Biochemist: The target is a HicB family antitoxin from a type II toxin-antitoxin system of Actinomycetota.

Its sequence is: MKDYLVIYEQAEDGGWGAHSPDVEGVYALGRTREEVEARMVEALSAHLDHLRERGEPVPEPHTEAGRVAA

The starting 77-residue minibinder is: MSFMELLKEILSEYPDIKPFVDEIIEEAENQKIGSDEEASDEVIIEFGNFLIKKYKGTDDGLFAKELKRVLLKRANQ

Backbone model:
Amino acid sequence: MKDYLVIYEQAEDGGWGAHSPDVEGVYALGRTREEVEARMVEALSAHLDHLRERGEPVPEPHTEAGRVAA
Amino acid sequence: MSFMELLKEILSEYPDIKPFVDEIIEEAENQKIGSDEEASDEVIIEFGNFLIKKYKGTDDGLFAKELKRVLLKRANQ
């Protein structure tokens, strides 16, 4: 099973968006970090399953994230 | 490809946020910006910026930013 980087971003109103830089066509929205994380897991899994069922190429993970103290 | 064809094709890839996807499609139809227009960078940027401004500060606005990026990428393939 492949691991994909997920980016979580918080909006000014406190809501959350999530996507993966390596997988187009997957986006999750949620009111809390916990909700958006759960929705992202479900959305990513469903999308990859859909690609496999259609015989379409599954994208390879190729993005890493880092942190730099400033 | 027309703007509306491209928009619907891309949005069909995001079933997980379908209520907002449906709202975006309705907005594009109501504005008629892309009804018969070619999917040029200018049209995409105009509509994308409209959505970003309309939903600024919300999680929907976060997706609007991603949608603009994806539209531009696909239109230039």

Structural biologist: All structures and binding effects here are predicted from modelled interfaces, not measured.

Biochemist: What does Y14F/I17P do to the binder's affinity?

Structural biologist: It sharply lowers predicted affinity. Binder Tyr14 originally lies against target Gly25, Val26 and Tyr27, hydrogen-bonding to the Gly25 backbone, while binder Ile17 meets target Leu29. The mutant cannot be placed reliably. Losing the hydroxyl or constraining the loop with proline could be responsible.

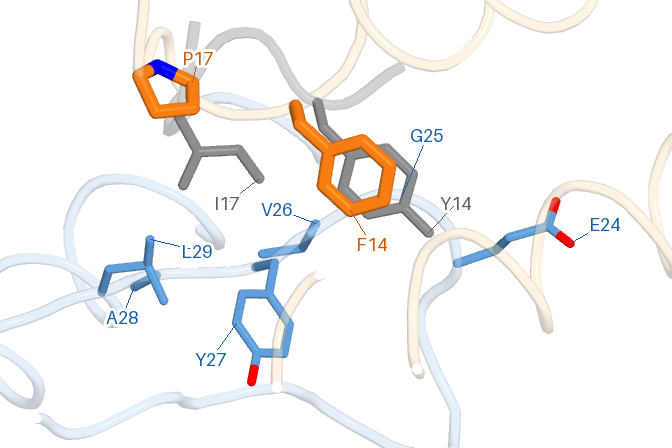
Y14F/I17P is shown near target Gly25, Tyr27 and Leu29, with old side chains gray, new ones orange and target residues blue. Only one of the repeated predictions is pictured each time, with dashes for its possible hydrogen bonds; the description keeps to bonds found in a majority of the models.

Biochemist: Is D59S better, worse or the same as the start?

Structural biologist: Far better in the prediction, so it is carried forward. Asp59, in the binder's fourth helix, sits near the similarly negative target Asp13. Serine keeps contact with target Gly15 and Trp16, though not Leu29, and binder Tyr14 loses its hydrogen bond. Relief of charge repulsion probably outweighs those losses.

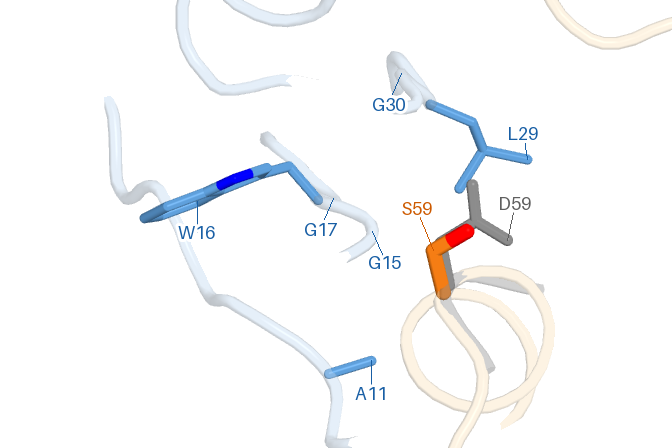
D59S is shown beside target Gly15, Trp16 and Leu29.

Biochemist: What would you anticipate from adding just Y14F?

Structural biologist: A large decline in predicted binding. Phenylalanine still covers target Gly25, Val26 and Tyr27, although binder Ile17 loses contact with that tyrosine. The hydroxyl seems to matter, but its hydrogen bond is already absent from the best design so far, so the contacts don't fully explain why.

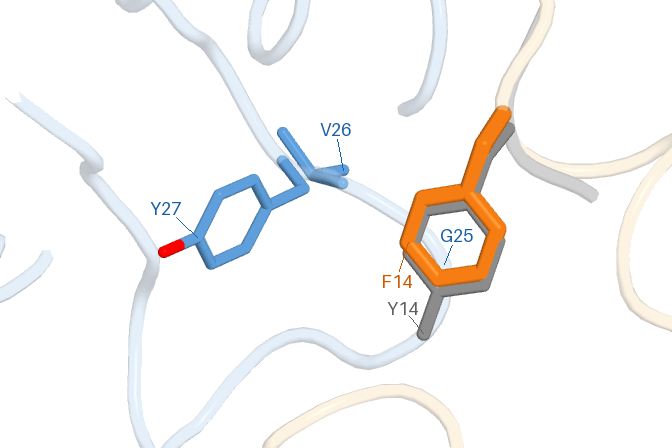
Y14F is shown against target Gly25, Val26 and Tyr27.

Biochemist: Would I regret ordering E13D/S59T?

Structural biologist: Probably; computed binding gets far worse. The new aspartate, in the binder's first helix, rests on target Gly25, and threonine adds target Leu29. Binder Tyr14 regains its hydrogen bond, but binder Asp16, Ile17 and Thr58 lose target Ala43, Tyr27 and Asp13, respectively. The branched threonine may shift the fit, though neither substitution is isolated.

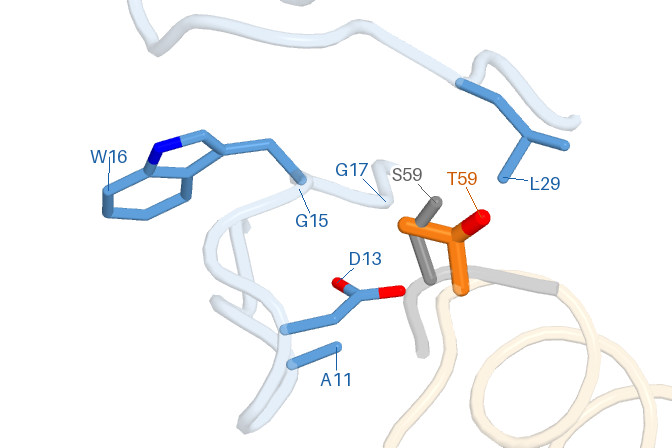
S59T is shown near target Asp13, Gly15, Trp16 and Leu29.

Biochemist: How does E13Y affect affinity?

Structural biologist: It lowers predicted affinity. Tyrosine leans on target Gly25, which glutamate only grazes. However, binder Arg74 loses its salt bridge to target Glu24, and binder Ile17 loses target Tyr27. Accommodating the ring may cost more than it gains.

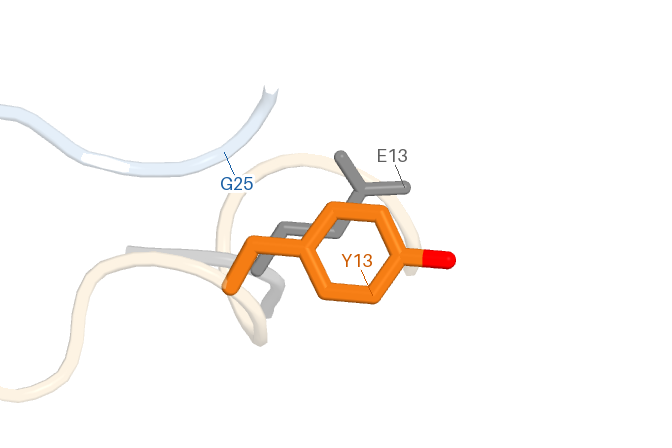
E13Y is shown beside target Gly25.

Biochemist: How does Y14F/D16L compare with the best design so far?

Structural biologist: It is predicted to bind far worse. Binder Phe14 keeps the ring contacts, but binder Ile17 again loses target Tyr27. Binder position 16 trades target Ala43 for a faint touch on Leu29. Since Y14F alone is very damaging, leucine need not be to blame.

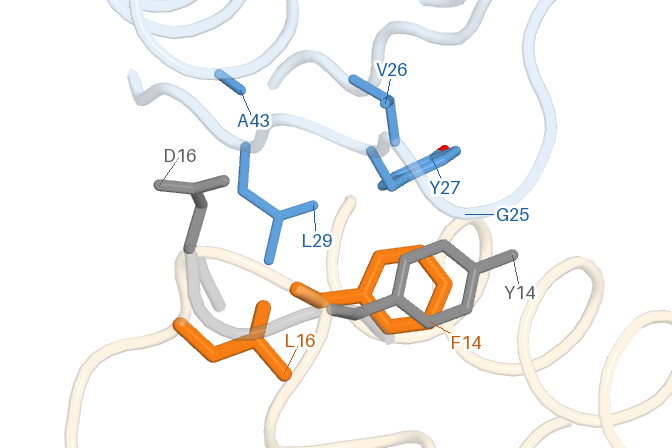
Y14F/D16L is shown with target Gly25, Tyr27, Leu29 and Ala43.

Biochemist: What outcome would you expect from G57N/F63I?

Structural biologist: A steep decline in modelled binding. Binder Gly57 sits in a loop whose backbone hydrogen-bonds to those of target Glu12 and Asp13. Asparagine touches Glu12 but keeps only the Asp13 bond. Binder Ile63 retains target Tyr27 and adds Leu29, while contacts shift elsewhere, bringing binder Glu13 near the like-charged target Glu24. The loop may need glycine's flexibility, but losing the aromatic ring could also matter.

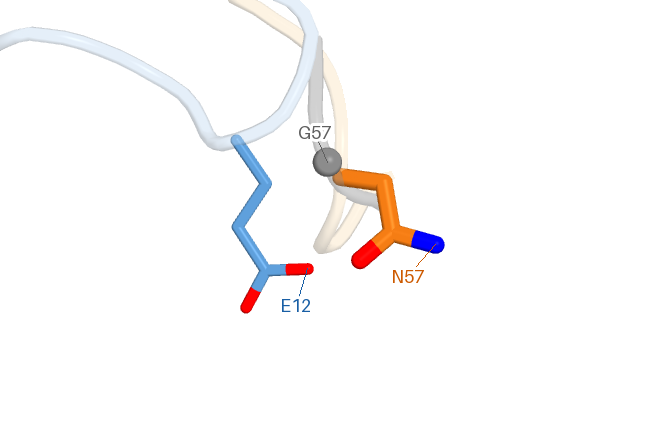
G57N is shown next to target Glu12.

Biochemist: Is E13T/G57R a mutant I'd regret ordering?

Structural biologist: Probably; predicted binding is far worse. No dependable bound arrangement emerges, so the new contacts are unknown. Binder Glu13 only skims target Gly25, whereas binder Gly57 pairs with the target backbone, making arginine the likelier, though unproven, cause.

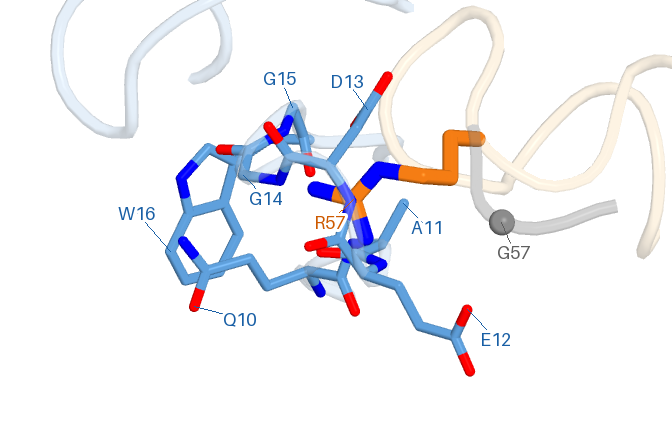
G57R is overlaid on the earlier design's pose near target Glu12 and Asp13.

Biochemist: What does F20L/E66H do to affinity?

Structural biologist: It raises predicted affinity, and both substitutions join D59S. In the binder's fourth helix, His66 keeps glutamate's contact with target Tyr27 and adds His19. In its second helix, Leu20 brushes target Leu29, where phenylalanine has no consistent contact. Histidine plausibly suits its aromatic neighbours, but either substitution could supply the gain.

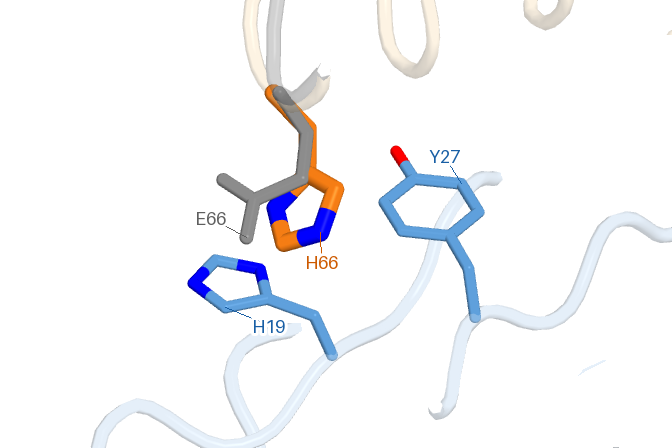
E66H is shown with target His19 and Tyr27.

Biochemist: Is E13N/S59P better, worse or the same as that design?

Structural biologist: About the same by prediction, so it isn't kept. Binder Asn13 stays marginal at target Gly25. Proline keeps target Gly15 and Trp16 and adds Ala11, while binder Arg74 loses its salt bridge. Apparently the serine hydroxyl is dispensable.

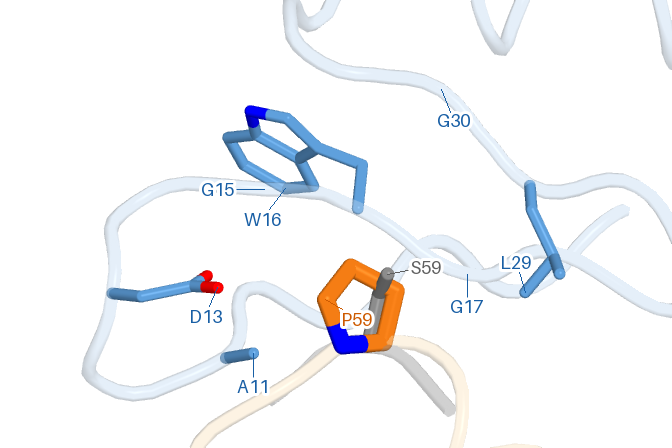
S59P is shown near target Ala11, Gly15 and Trp16.

Biochemist: What would you anticipate from E13K?

Structural biologist: Essentially no change in predicted binding. Lysine, like glutamate, hardly reaches target Gly25, suggesting that charge matters little at this peripheral position. Glutamate stays.

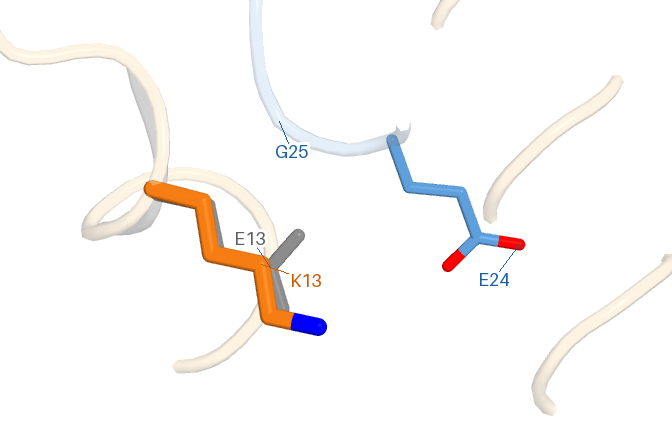
E13K is shown near target Glu24 and Gly25.

Biochemist: Would I regret ordering L20G/S59A?

Structural biologist: Probably; modelled binding gets worse. Binder Gly20 gives up the light contact with target Leu29, and binder Ala59 keeps target Gly15 but loses Trp16. Binder Leu62 gains target Gln10, while binder Asp16 loses target Ala43. Reduced packing could explain it, as could glycine loosening the second helix.

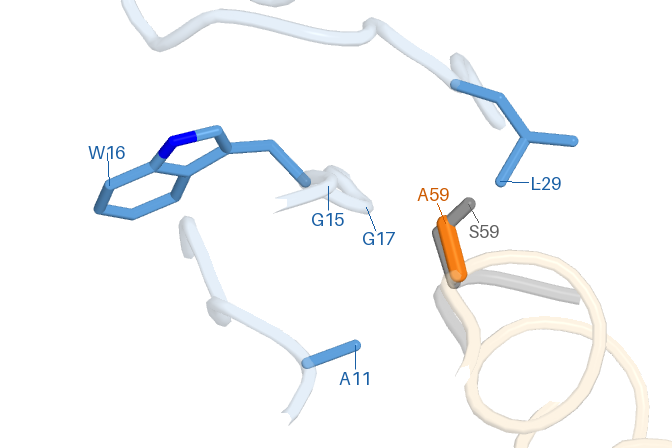
S59A is shown beside target Gly15 and Trp16.

Biochemist: What happens to affinity with D60F/L62F?

Structural biologist: It is predicted to fall. Binder Phe60 presses on target Leu29, which aspartate scarcely reaches, and binder Phe62 adds target Gln10 to Glu9 and Ala11. Binder Tyr14 regains its hydrogen bond, but binder Ser59 and His66 lose target Gly15 and His19, respectively. The larger rings may displace their neighbours along the fourth helix.

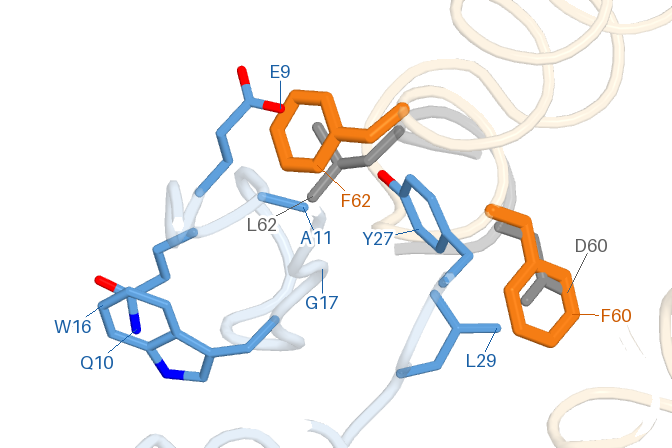
D60F/L62F is shown with target Glu9, Gln10, Ala11 and Leu29.

Biochemist: Where does F63H/H66N stand against the best design so far?

Structural biologist: Its predicted binding is far worse. Binder Phe63 and His66 both lie against target Tyr27, with the histidine also meeting target His19. The mutant has no trustworthy placement. Smaller, more polar side chains probably cover this aromatic patch poorly, though their effects can't be separated.

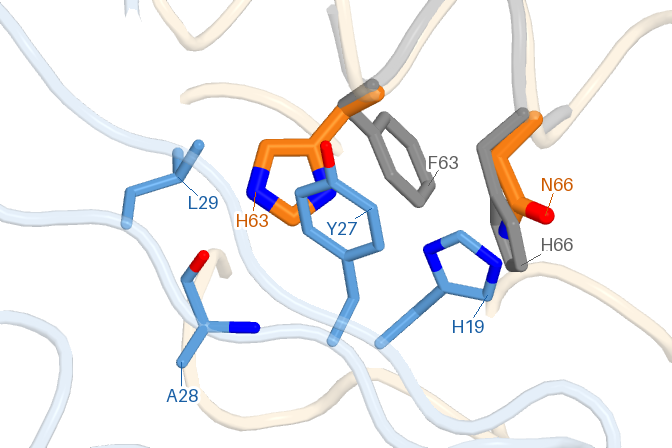
F63H/H66N is overlaid on the earlier design's pose beside target His19 and Tyr27.

Biochemist: What would you expect from P15K/D16A?

Structural biologist: An improvement in predicted binding, so both are carried forward. Neither proline nor lysine at binder position 15 holds a target contact. Binder Ala16 only grazes target Tyr27 and Ala43, whereas aspartate rests against Ala43, and binder Glu13 settles onto target Gly25. These contacts explain little; the loop may simply adopt a more favorable shape.

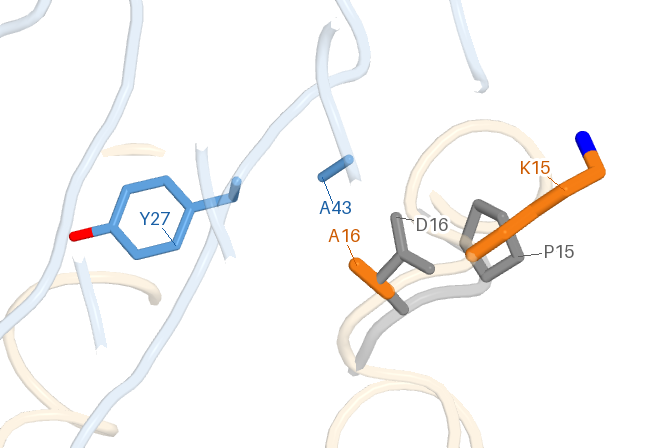
P15K/D16A is shown near target Tyr27 and Ala43.

Biochemist: Is I17V something I'd regret ordering?

Structural biologist: Not really; computed binding is about unchanged, and isoleucine stays. Binder Ile17 spans target Tyr27, Ala28 and Leu29. The shorter valine loses Tyr27 but keeps the others, which seems to be enough hydrophobic contact.

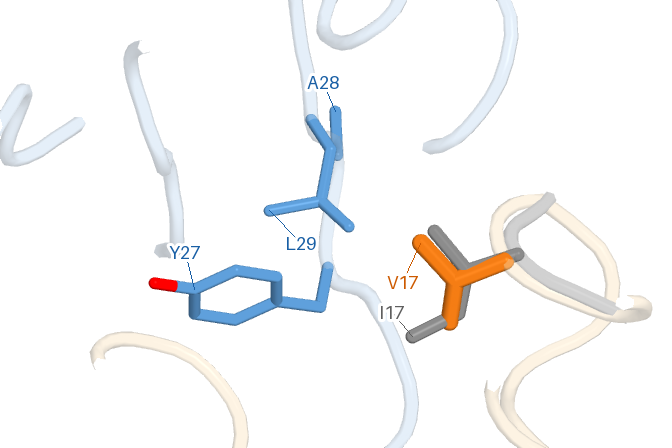
I17V is shown against target Tyr27, Ala28 and Leu29.

Biochemist: What does R74W do to affinity?

Structural biologist: Nothing meaningful; predicted affinity holds steady, and arginine stays. Tryptophan replaces the salt bridge from the binder's fourth helix to target Glu24 with a glancing contact. That bridge may be expendable because binder Lys73 also pairs with the same glutamate.

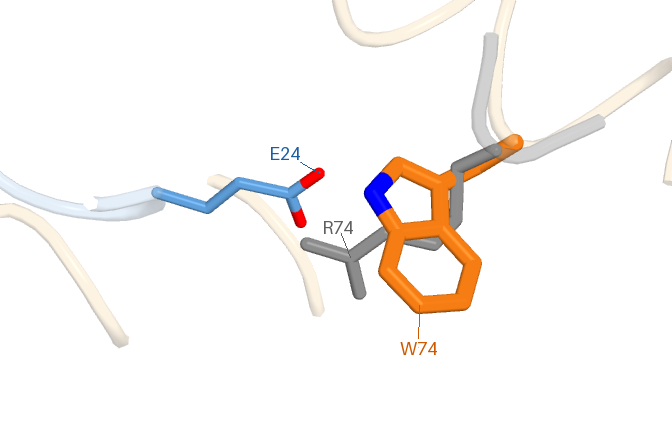
R74W is shown beside target Glu24.

Biochemist: Is E13K/I17Q better, worse or the same?

Structural biologist: Far worse in the prediction. Binder Lys13 gains a salt bridge to target Glu24. Binder Gln17 hydrogen-bonds to the backbone of target Tyr27 but loses Ala28 and Leu29, and binder Ser59 loses target Trp16. Since E13K alone is neutral in an earlier background, the polar glutamine is the likelier cause.

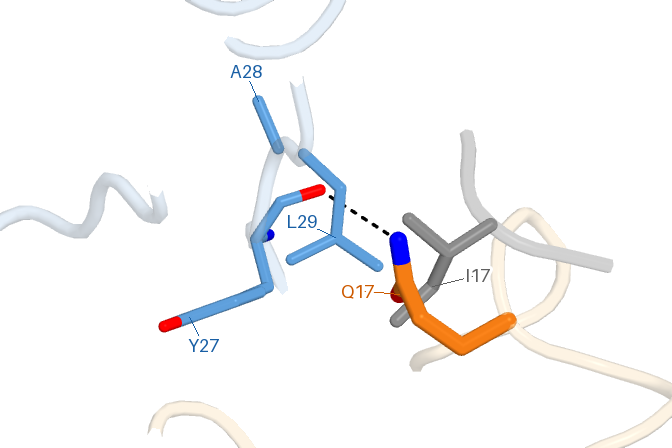
I17Q is shown with target Tyr27, Ala28 and Leu29.

Biochemist: Which design is best overall?

Structural biologist: P15K/D16A/F20L/D59S/E66H, which has a confidently modelled interface and is predicted to bind far better than the start.

Its sequence is: MSFMELLKEILSEYKAIKPLVDEIIEEAENQKIGSDEEASDEVIIEFGNFLIKKYKGTSDGLFAKHLKRVLLKRANQ

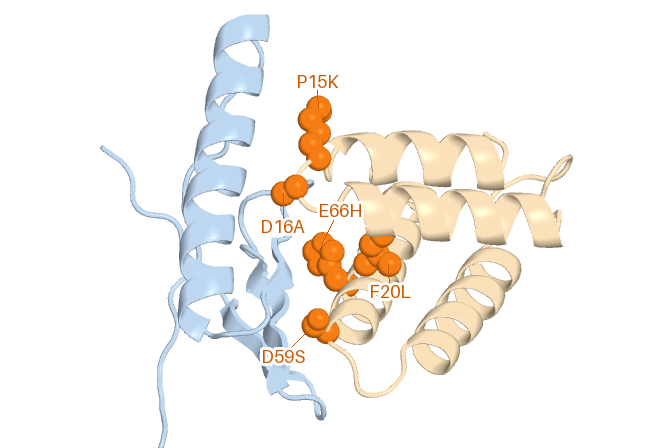
The final complex shows the target in pale blue, the binder in pale orange and the P15K/D16A/F20L/D59S/E66H side chains as orange spheres.

Biochemist: So what does this target want from a binder?

Structural biologist: The predictions favor aromatic and hydrophobic cover for the target stretch from Gly25 to Leu29. On the binder, that means tyrosine at 14 and isoleucine or valine at 17. Paired substitutions also point, less firmly, to binder Phe63 and His66 around target Tyr27 and His19, binder Leu62 against target Glu9 to Ala11, and binder Gly57 for backbone pairing with target Glu12 and Asp13.

Binder position 59 does best with a compact, uncharged residue against target Gly15 and Trp16: serine, or apparently proline. Binder Lys15, Ala16 and Leu20 belong to favorable pairs but make little or no contact. Binder Lys73 and Arg74 complement target Glu24, although the arginine is replaceable.

In the binder, the predictions disfavor aspartate at 59, phenylalanine at 14 and tyrosine at 13, and probably a polar residue at 17, replacement of Gly57, or added bulk at 60 and 62 together. An extra hydrogen bond or salt bridge is no guarantee of better predicted binding when existing packing is lost.